Engineer: The target is a phage tail protein from Bacteroidales, possibly a single domain of it.

Its sequence is: MAKIICNSIEFAFLSEIRLQVLDNVILKTGYDWKKLNVKEKPVYRSEINQADAGPVAEVSVTAVTDSDPDAILKQFSSFPIVLRMKTDKATFYVGSQEYPVITEISDDKIFDNYSFKCKSSV

The starting minibinder, 84 residues long, is: SPPTEEEIEKEIERAEKKFVREIEREHRERKRERLLFRLKGGSSEELEIEIMLKYSEKVNEFAEEFNEEMNKLDKELAKAKAKS

Structure prediction before any mutation:
């Protein structure tokens, strides 16, 4: 299992993408990345699993925010997204048209605990 | 004279093709570096991630330049469409 601790996490809906080359995402003009106001550094995890069609990376990203009943991703949880994550040295992207990110949110009334999952080609 | 819609659309296509070539070149370099690491007997997941992050900075520079160009060209295209 590979693990990256990031400084920030942002999301965009697949419909907002102009162009994606490999894993790099460019949004349509007029759209911006939407920031999650995290209480702690978000964490990217990747694990390779054997599947019937060959090895596939399973990607999991976790983030924690203050509980917000009006959070965008609570209102649009069924819409597929991509993530932009930043570290001190680099920006990288999670998800694609082929492997969109699926969002799950667990609200304990104090925090929103986000779980973002997708597959990735190895 | 100001550029036509067709001229601006061709510039957009040129910029997109250039960006694709730049990204593909950096991806090939990342694959080559990973291959050389493995040929020396390396197999660390942490080092595989380090290689990915090392080259992402170069790709981000290309992406920022491309996004700035696209914002400019989209504004020019909207302006040309408003005058037609």
């Amino acid at each position: 299992m590979a693990k990256i601790i990031c400084n920030s996490i942002e999301f965009a809906f697949l419909s907002e993408i102009r162009l994606q080359v490999l894993d790099n995402v460019i949004l349509k003009t007029g759209y911006d990345w939407k920031k999650l106001n995290v209480k702690e550094k978000p964490v990217y995890r990747s694990e390779i699993n054997q599947a019937d069609a060959g090895p596939v990376a399973e990607v999991s990203v976790t983030a924690v925010t203050d509980s917000d009943p009006d959070a965008i991703l609570k209102q649009f949880s069924s819409f597929p997204i991509v993530l932009r994550m930043k570290t001190d040295k680099a920006t990288f992207y999670v998800g694609s048209q082929e492997y969109p990110v699926i969002t799950e949110i667990s609200d304990d009334k104090i925090f929103d605990n986000y779980s973002f999952k997708c597959k990735s080609s190895v | 004279s100001p550029p036509t819609e067709e001229e601006i659309e061709k510039e957009i296509e040129r910029a997109e093709k250039k960006f694709v070539r730049e990204i593909e070149r950096e991806h090939r370099e990342r694959k080559r570096e990973r291959l050389l690491f493995r040929l020396k007997g390396g197999s660390s997941e942490e080092l595989e991630i380090e290689i990915m992050l090392k080259y992402s900075e170069k790709v981000n520079e290309f992406a920022e330049e491309f996004n700035e160009e696209m914002n400019k060209l989209d504004k020019e295209l909207a302006k040309a469409k408003a005058k037609s």

Where does it sit?

Analyst: On a site made of strands and loops. Binder helix 1 lies against target L19, V21 and L22, while helix 2 runs from target M1, past F92, to R18. Every structure and outcome here comes from computation rather than measurement.

Engineer: The first design makes the binder edits H27K and N60H. H27 rests on target L22, and N60 grazes target T91 and Y93. Should I worry about binding?

Analyst: Yes, it is predicted to worsen, so the starting design stays. No reliable pose emerges, and neither edit can be blamed alone.

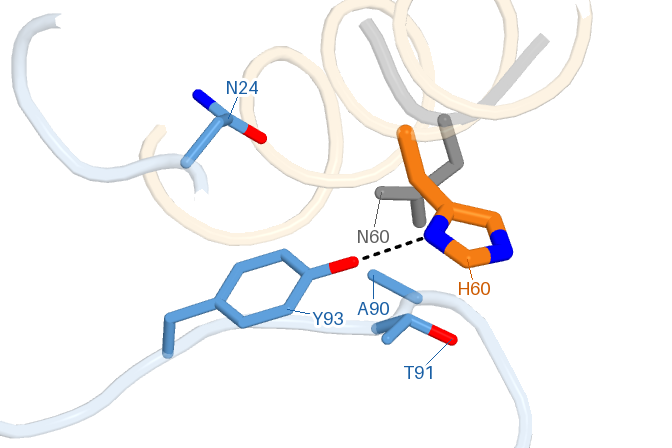
N60H near target N24, A90, T91 and Y93, with the old side chain gray, the new one orange and target residues blue. Here and below, any dashes link polar atoms that lie close in one sampled model; the discussion ignores those that don't recur across predictions.

Engineer: M70, on helix 2, lies against target R18. Is complex formation favoured or disfavoured by M70->L?

Analyst: Strongly favoured in the prediction, making this the best design so far. L70 still meets target R18, while binder L53 and N71 lose contacts with target A90 and T29. The contacts don't explain the gain, though the less flexible leucine may sit better against arginine's hydrocarbon stem.

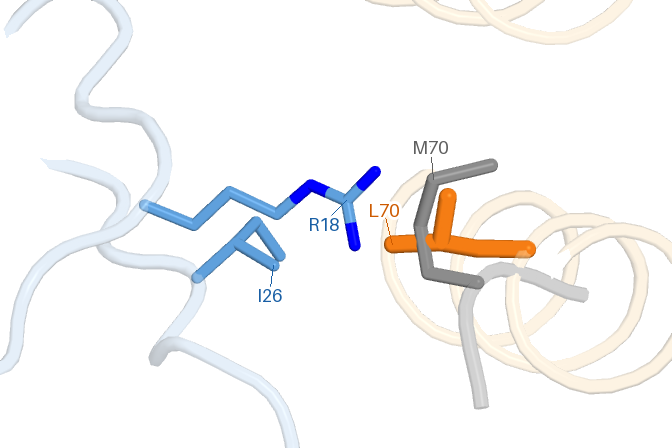
M70->L beside target R18 and I26.

Engineer: Back to H27, against target L22. Comment on whether H27->L favours or disfavours binding.

Analyst: It heavily disfavours predicted binding, so histidine stays. L27 still touches target L22, but binder V20 loses target V21. Pairing two leucines looks sensible, yet histidine's flat shape or polarity may matter more.

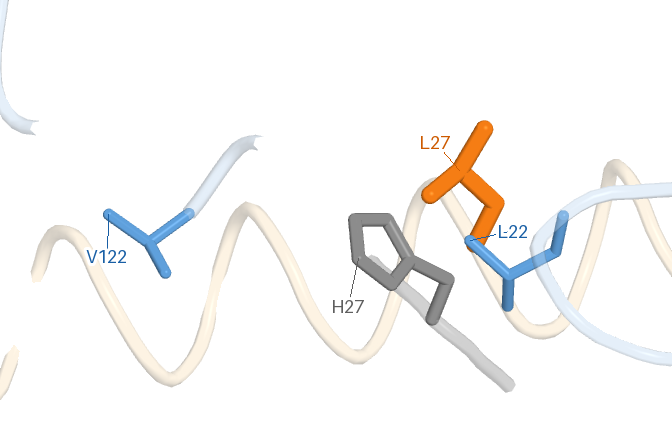
H27->L beside target L22 and V122.

Engineer: F66 covers target L19 and I26, and L70 meets target R18. Is the variant with F66->M and L70->E a stronger binder?

Analyst: No, it is predicted to be far weaker, with no dependable pose, and is dropped. Glutamate could in principle pair with arginine, but losing both the ring and the leucine probably erodes a hydrophobic patch.

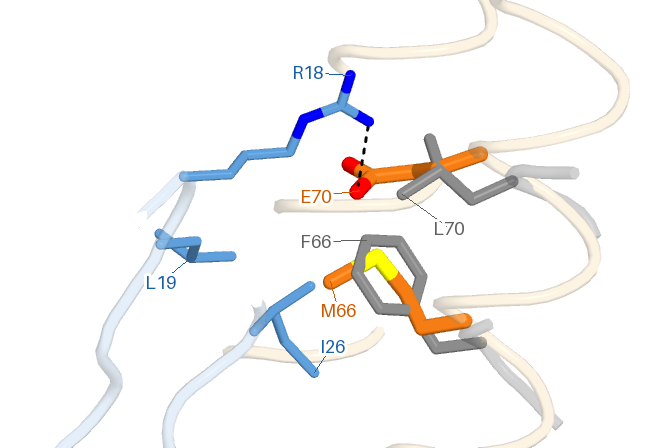
F66->M and L70->E near target R18, L19 and I26.

Engineer: Next come E45->Q, S56->H and D74->S on helix 2. E45 touches target M1 and hydrogen-bonds to the backbone of target A2. S56 skims target A90, T91 and F92. D74 has a salt bridge to target R18 and a hydrogen bond to target T29. Might this wreck binding?

Analyst: No, it is predicted to enhance it, and all three edits carry forward. Q45 bonds to the backbone of target M1, H56 bonds to target D23 and leans on F92, and S74 only brushes target T29. Binder L53 and E57 also gain target K89. Histidine's longer reach may outweigh the lost salt bridge, but its effect isn't isolated.

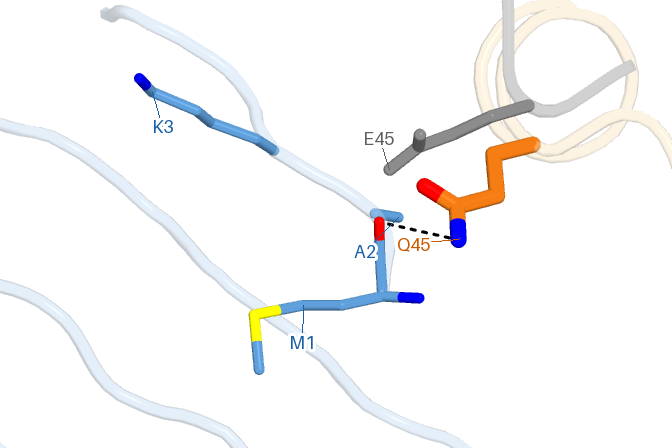
E45->Q beside target M1, A2 and K3.

Engineer: E16 forms a salt bridge with target R18 and touches L19, while M52 nestles among target I4, Y44 and F92. Do E16->I and M52->F favour or disfavour the complex?

Analyst: Neither, as modelled, and they aren't kept. I16 retains target L19 without the salt bridge, and F52 has methionine's partners. Binder F66 gains target L19 while binder F19 loses target L19 and I26, so the changes may cancel.

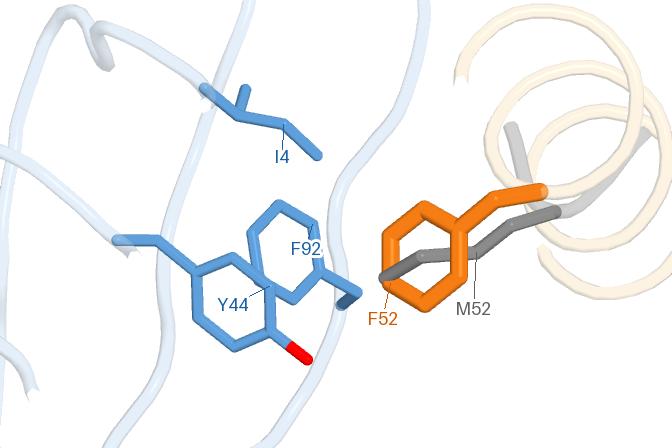
M52->F among target I4, Y44 and F92.

Engineer: Q45 bonds to target M1, and I49 sits on target A2 and I4. Comment on how Q45->W with I49->D affects binding.

Analyst: The pair sharply disfavours computed binding and is discarded. The binder shifts, neither new residue holds a contact, and binder M52 and L53 leave target F92. A charge facing a nonpolar patch, tryptophan's bulk, or both could be responsible.

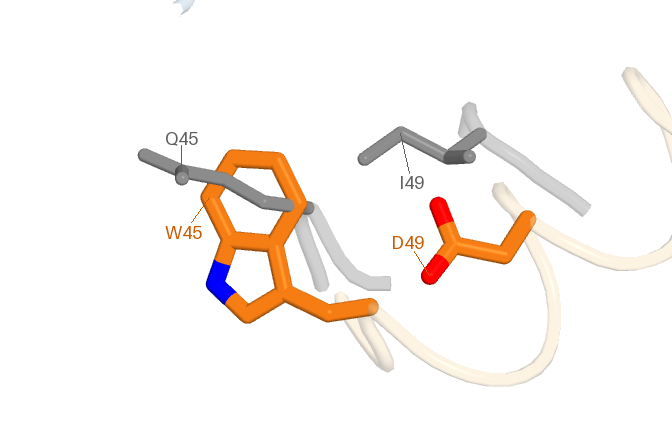
Q45->W and I49->D, with the earlier binder laid onto the variant's pose.

Engineer: On helix 1, V20 touches target V21, and I23 touches target V21 and L22. Do V20->F and I23->Y make a stronger binder?

Analyst: No, a much weaker one is predicted, so neither stays. There is no trustworthy pose, but two large rings may overcrowd a close fit.

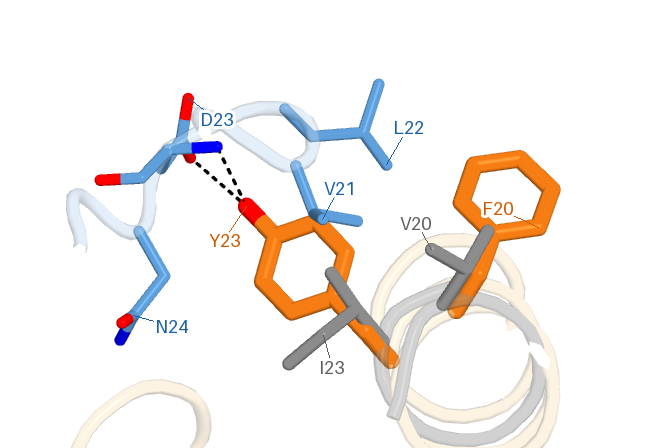
V20->F and I23->Y near target V21, L22, D23 and N24.

Engineer: I23->K alone changes that same contact with target V21 and L22. Should I be concerned?

Analyst: Yes, binding is predicted to worsen greatly, and I23 stays. The variant finds no convincing placement, plausibly because those nonpolar target residues offer nothing to lysine's charge.

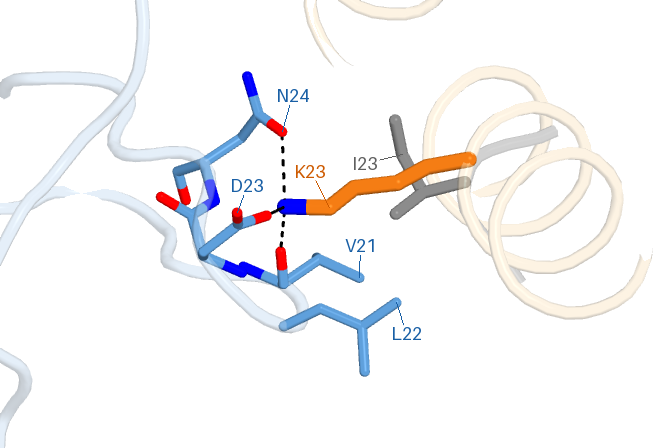
I23->K near target V21, L22, D23 and N24.

Engineer: Y55, on helix 2, only grazes target L22, D23 and N24. Is complex formation favoured or disfavoured by Y55->Q?

Analyst: Strongly disfavoured in the model, so the edit is dropped. Q55 makes no lasting target contact. Losing such light contacts hardly explains the size of the effect; perhaps the ring supports neighbouring binder side chains.

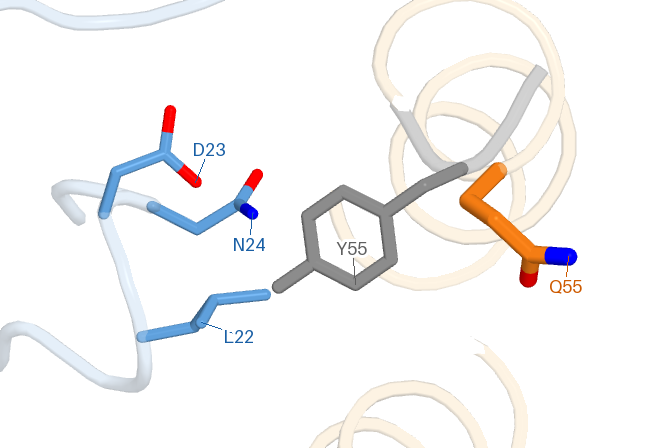
Y55->Q near target L22, D23 and N24.

Engineer: V20 rests on target V21, and N60 now touches target T91 and hydrogen-bonds to its backbone. Comment on V20->W with N60->V.

Analyst: They greatly disfavour predicted binding, give no reliable pose and aren't kept. Valine's side chain cannot make that hydrogen bond, and a large ring at binder position 20 may again be too bulky.

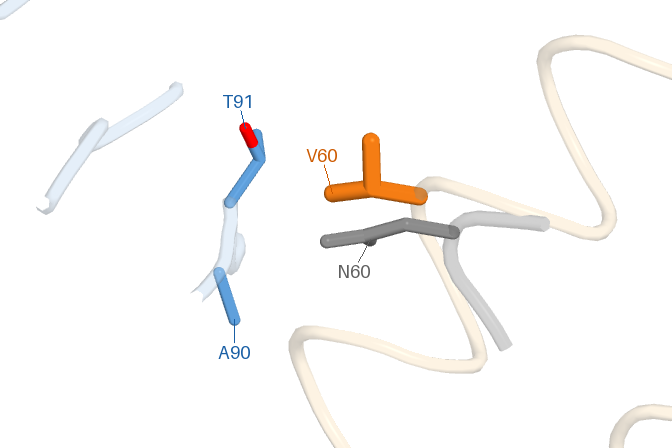
N60->V near target A90 and T91, with the variant laid onto the earlier pose.

Engineer: I23 contacts target V21 and L22, while its neighbour E24 has no steady partner on the target. Is the variant with I23->V and E24->Y stronger?

Analyst: Yes, it is predicted to be stronger and becomes the best design so far. V23 keeps target V21, and Y24 lies across target V21 and L22. The tyrosine probably extends the hydrophobic cover, though the two edits aren't separated.

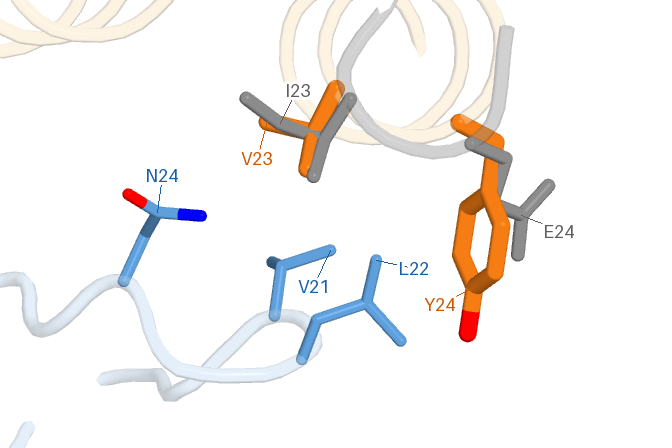
I23->V and E24->Y beside target V21, L22 and N24.

Engineer: Y55 now hydrogen-bonds to target N24, and A63, further along helix 2, skims target I26. Should I worry about Y55->F with A63->V?

Analyst: No, binding is expected to improve, and both carry forward. F55 lightly touches target L22 and N24, and V63 takes over from binder V59 against target N24. Binder V23 gains target L22, and binder Q45 reaches target I48. Keeping a ring while adding nonpolar bulk nearby may outweigh the lost hydrogen bond.

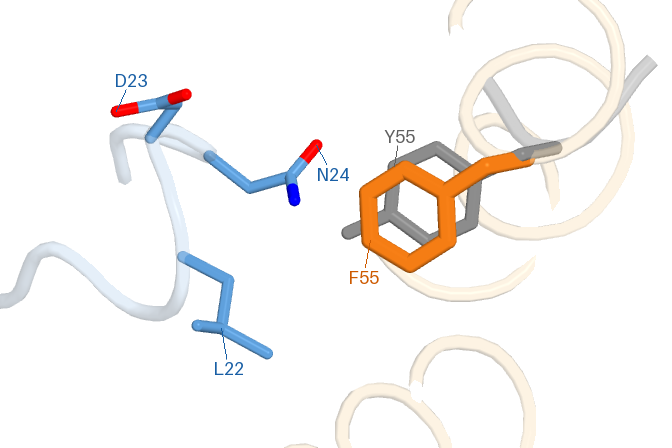
Y55->F near target L22, D23 and N24.

Engineer: I12, on helix 1, just reaches target R18. Does I12->M favour or disfavour the complex?

Analyst: Neither; predicted binding is about the same, so I12 stays. M12 is equally peripheral. Binder E16 loses its salt bridge, and binder L53 and E57 lose target K89, suggesting those contacts are dispensable.

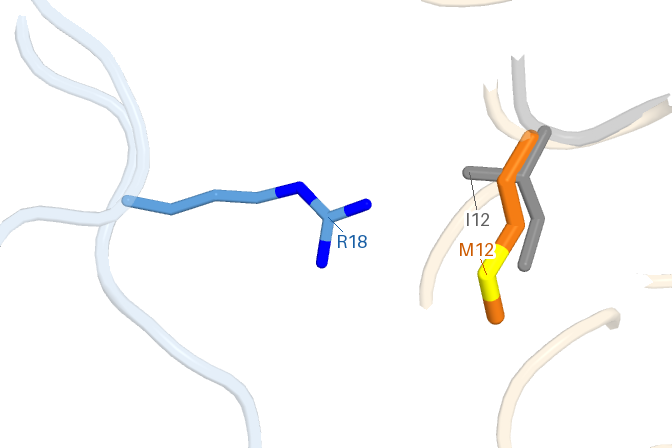
I12->M near target R18.

Engineer: I49 sits on target A2 and I4, and F66 on target I26. Comment on whether I49->A with F66->Y helps or hurts.

Analyst: It does neither in the prediction, and isn't adopted. A49 scarcely reaches the old partners, while Y66 covers target L19 as well as I26, and binder M52 gains target Y44. Those gains may offset the smaller side chain.

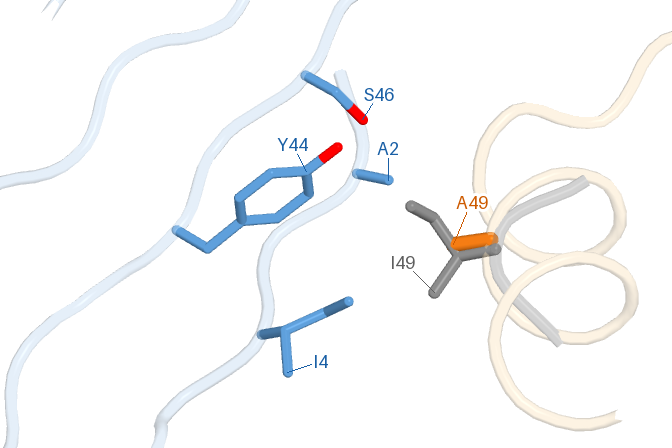
I49->A near target A2, I4, Y44 and S46.

Engineer: H56 now bonds to target N24 and leans on F92, E57 touches target K89, and V59 grazes target N24. Do H56->T, E57->R and V59->T give a stronger binder?

Analyst: No, a weaker one is predicted, so they are dropped. T56 keeps target F92, R57 touches target K89 and A90, and T59 bonds to target N24. However, binder V23, Q45 and M52 lose packing against target L22, I48 and F92, respectively. That loosening, or placing arginine beside lysine, may be the cost.

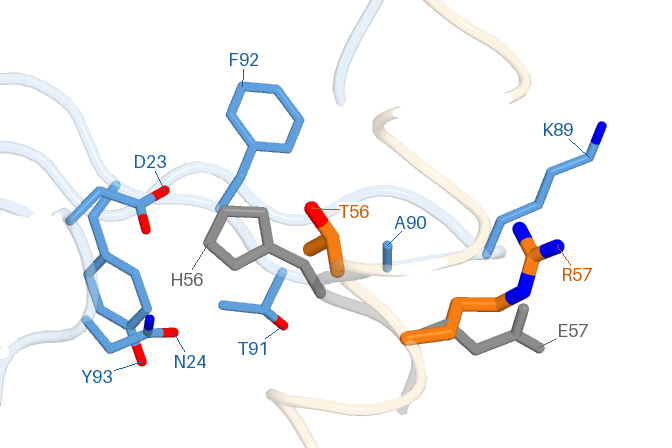
H56->T and E57->R near target D23, N24, K89 and F92.

Engineer: L70 lies against target R18, and S74 now hydrogen-bonds to target T29. Might L70->I with S74->D wreck binding?

Analyst: No, predicted binding hardly moves, and the best design so far stands. I70 keeps target R18, and D74 restores the salt bridge to it while bonding to target T29. Binder N71 also bonds to T29. Such polar links may gain little because they compete with water.

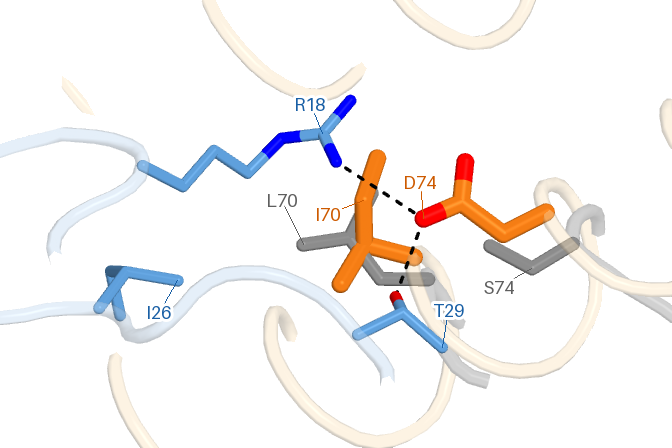
L70->I and S74->D beside target R18, I26 and T29.

Engineer: R30, on helix 1, brushes target V122. Is complex formation favoured or disfavoured by R30->T?

Analyst: Neither, by the prediction, so R30 stays. T30 has no stable target contact. Binder F55 gains target L22, and binder Q45 loses target A2 and I48. Position 30 probably lies too near the rim to matter much.

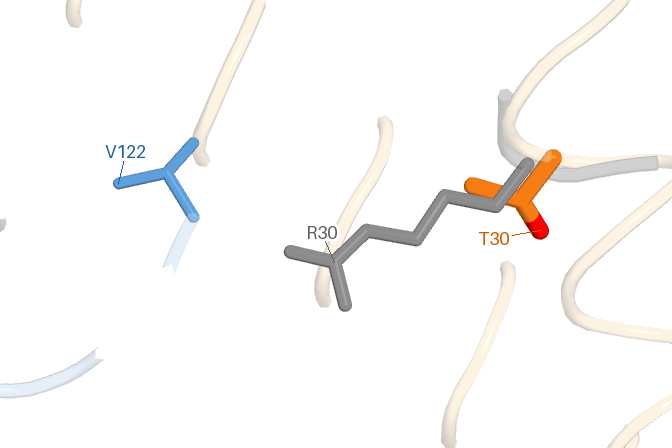
R30->T near target V122.

Engineer: Which design is best overall?

Analyst: The one carrying I23->V, E24->Y, E45->Q, Y55->F, S56->H, A63->V, M70->L and D74->S. It has a confidently modelled interface and is predicted to bind far better than the start.

Its sequence is: SPPTEEEIEKEIERAEKKFVREVYREHRERKRERLLFRLKGGSSQELEIEIMLKFHEKVNEFVEEFNEELNKLSKELAKAKAKS

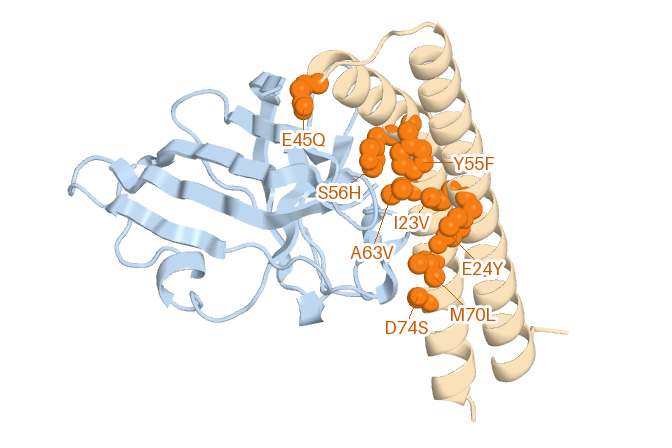
The final complex, with the target pale blue, the binder pale orange and side chains that differ from the start as orange spheres.

Engineer: So what does this target want from a binder?

Analyst: The predictions favour closely fitted, largely nonpolar contacts. On helix 1, binder F19, V23, Y24 and H27 cover the patch around target V21 and L22. On helix 2, binder I49, M52 and L53 cover target A2, I4 and F92, while binder V63, F66 and L70 meet target N24, I26 and R18. Leucine at 70 is the clearest single gain. Histidine is preferred to leucine at 27, and an aromatic ring to glutamine at 55. Binder Q45, H56, N60 and S74 supply hydrogen bonds, whereas salt bridges to target R18 appear optional.

The predictions argue against lysine at binder position 23. Large rings at 20 and 23, tryptophan at 45, acids at 49 and 70, and replacing N60 also look risky, though that evidence comes only from combined edits.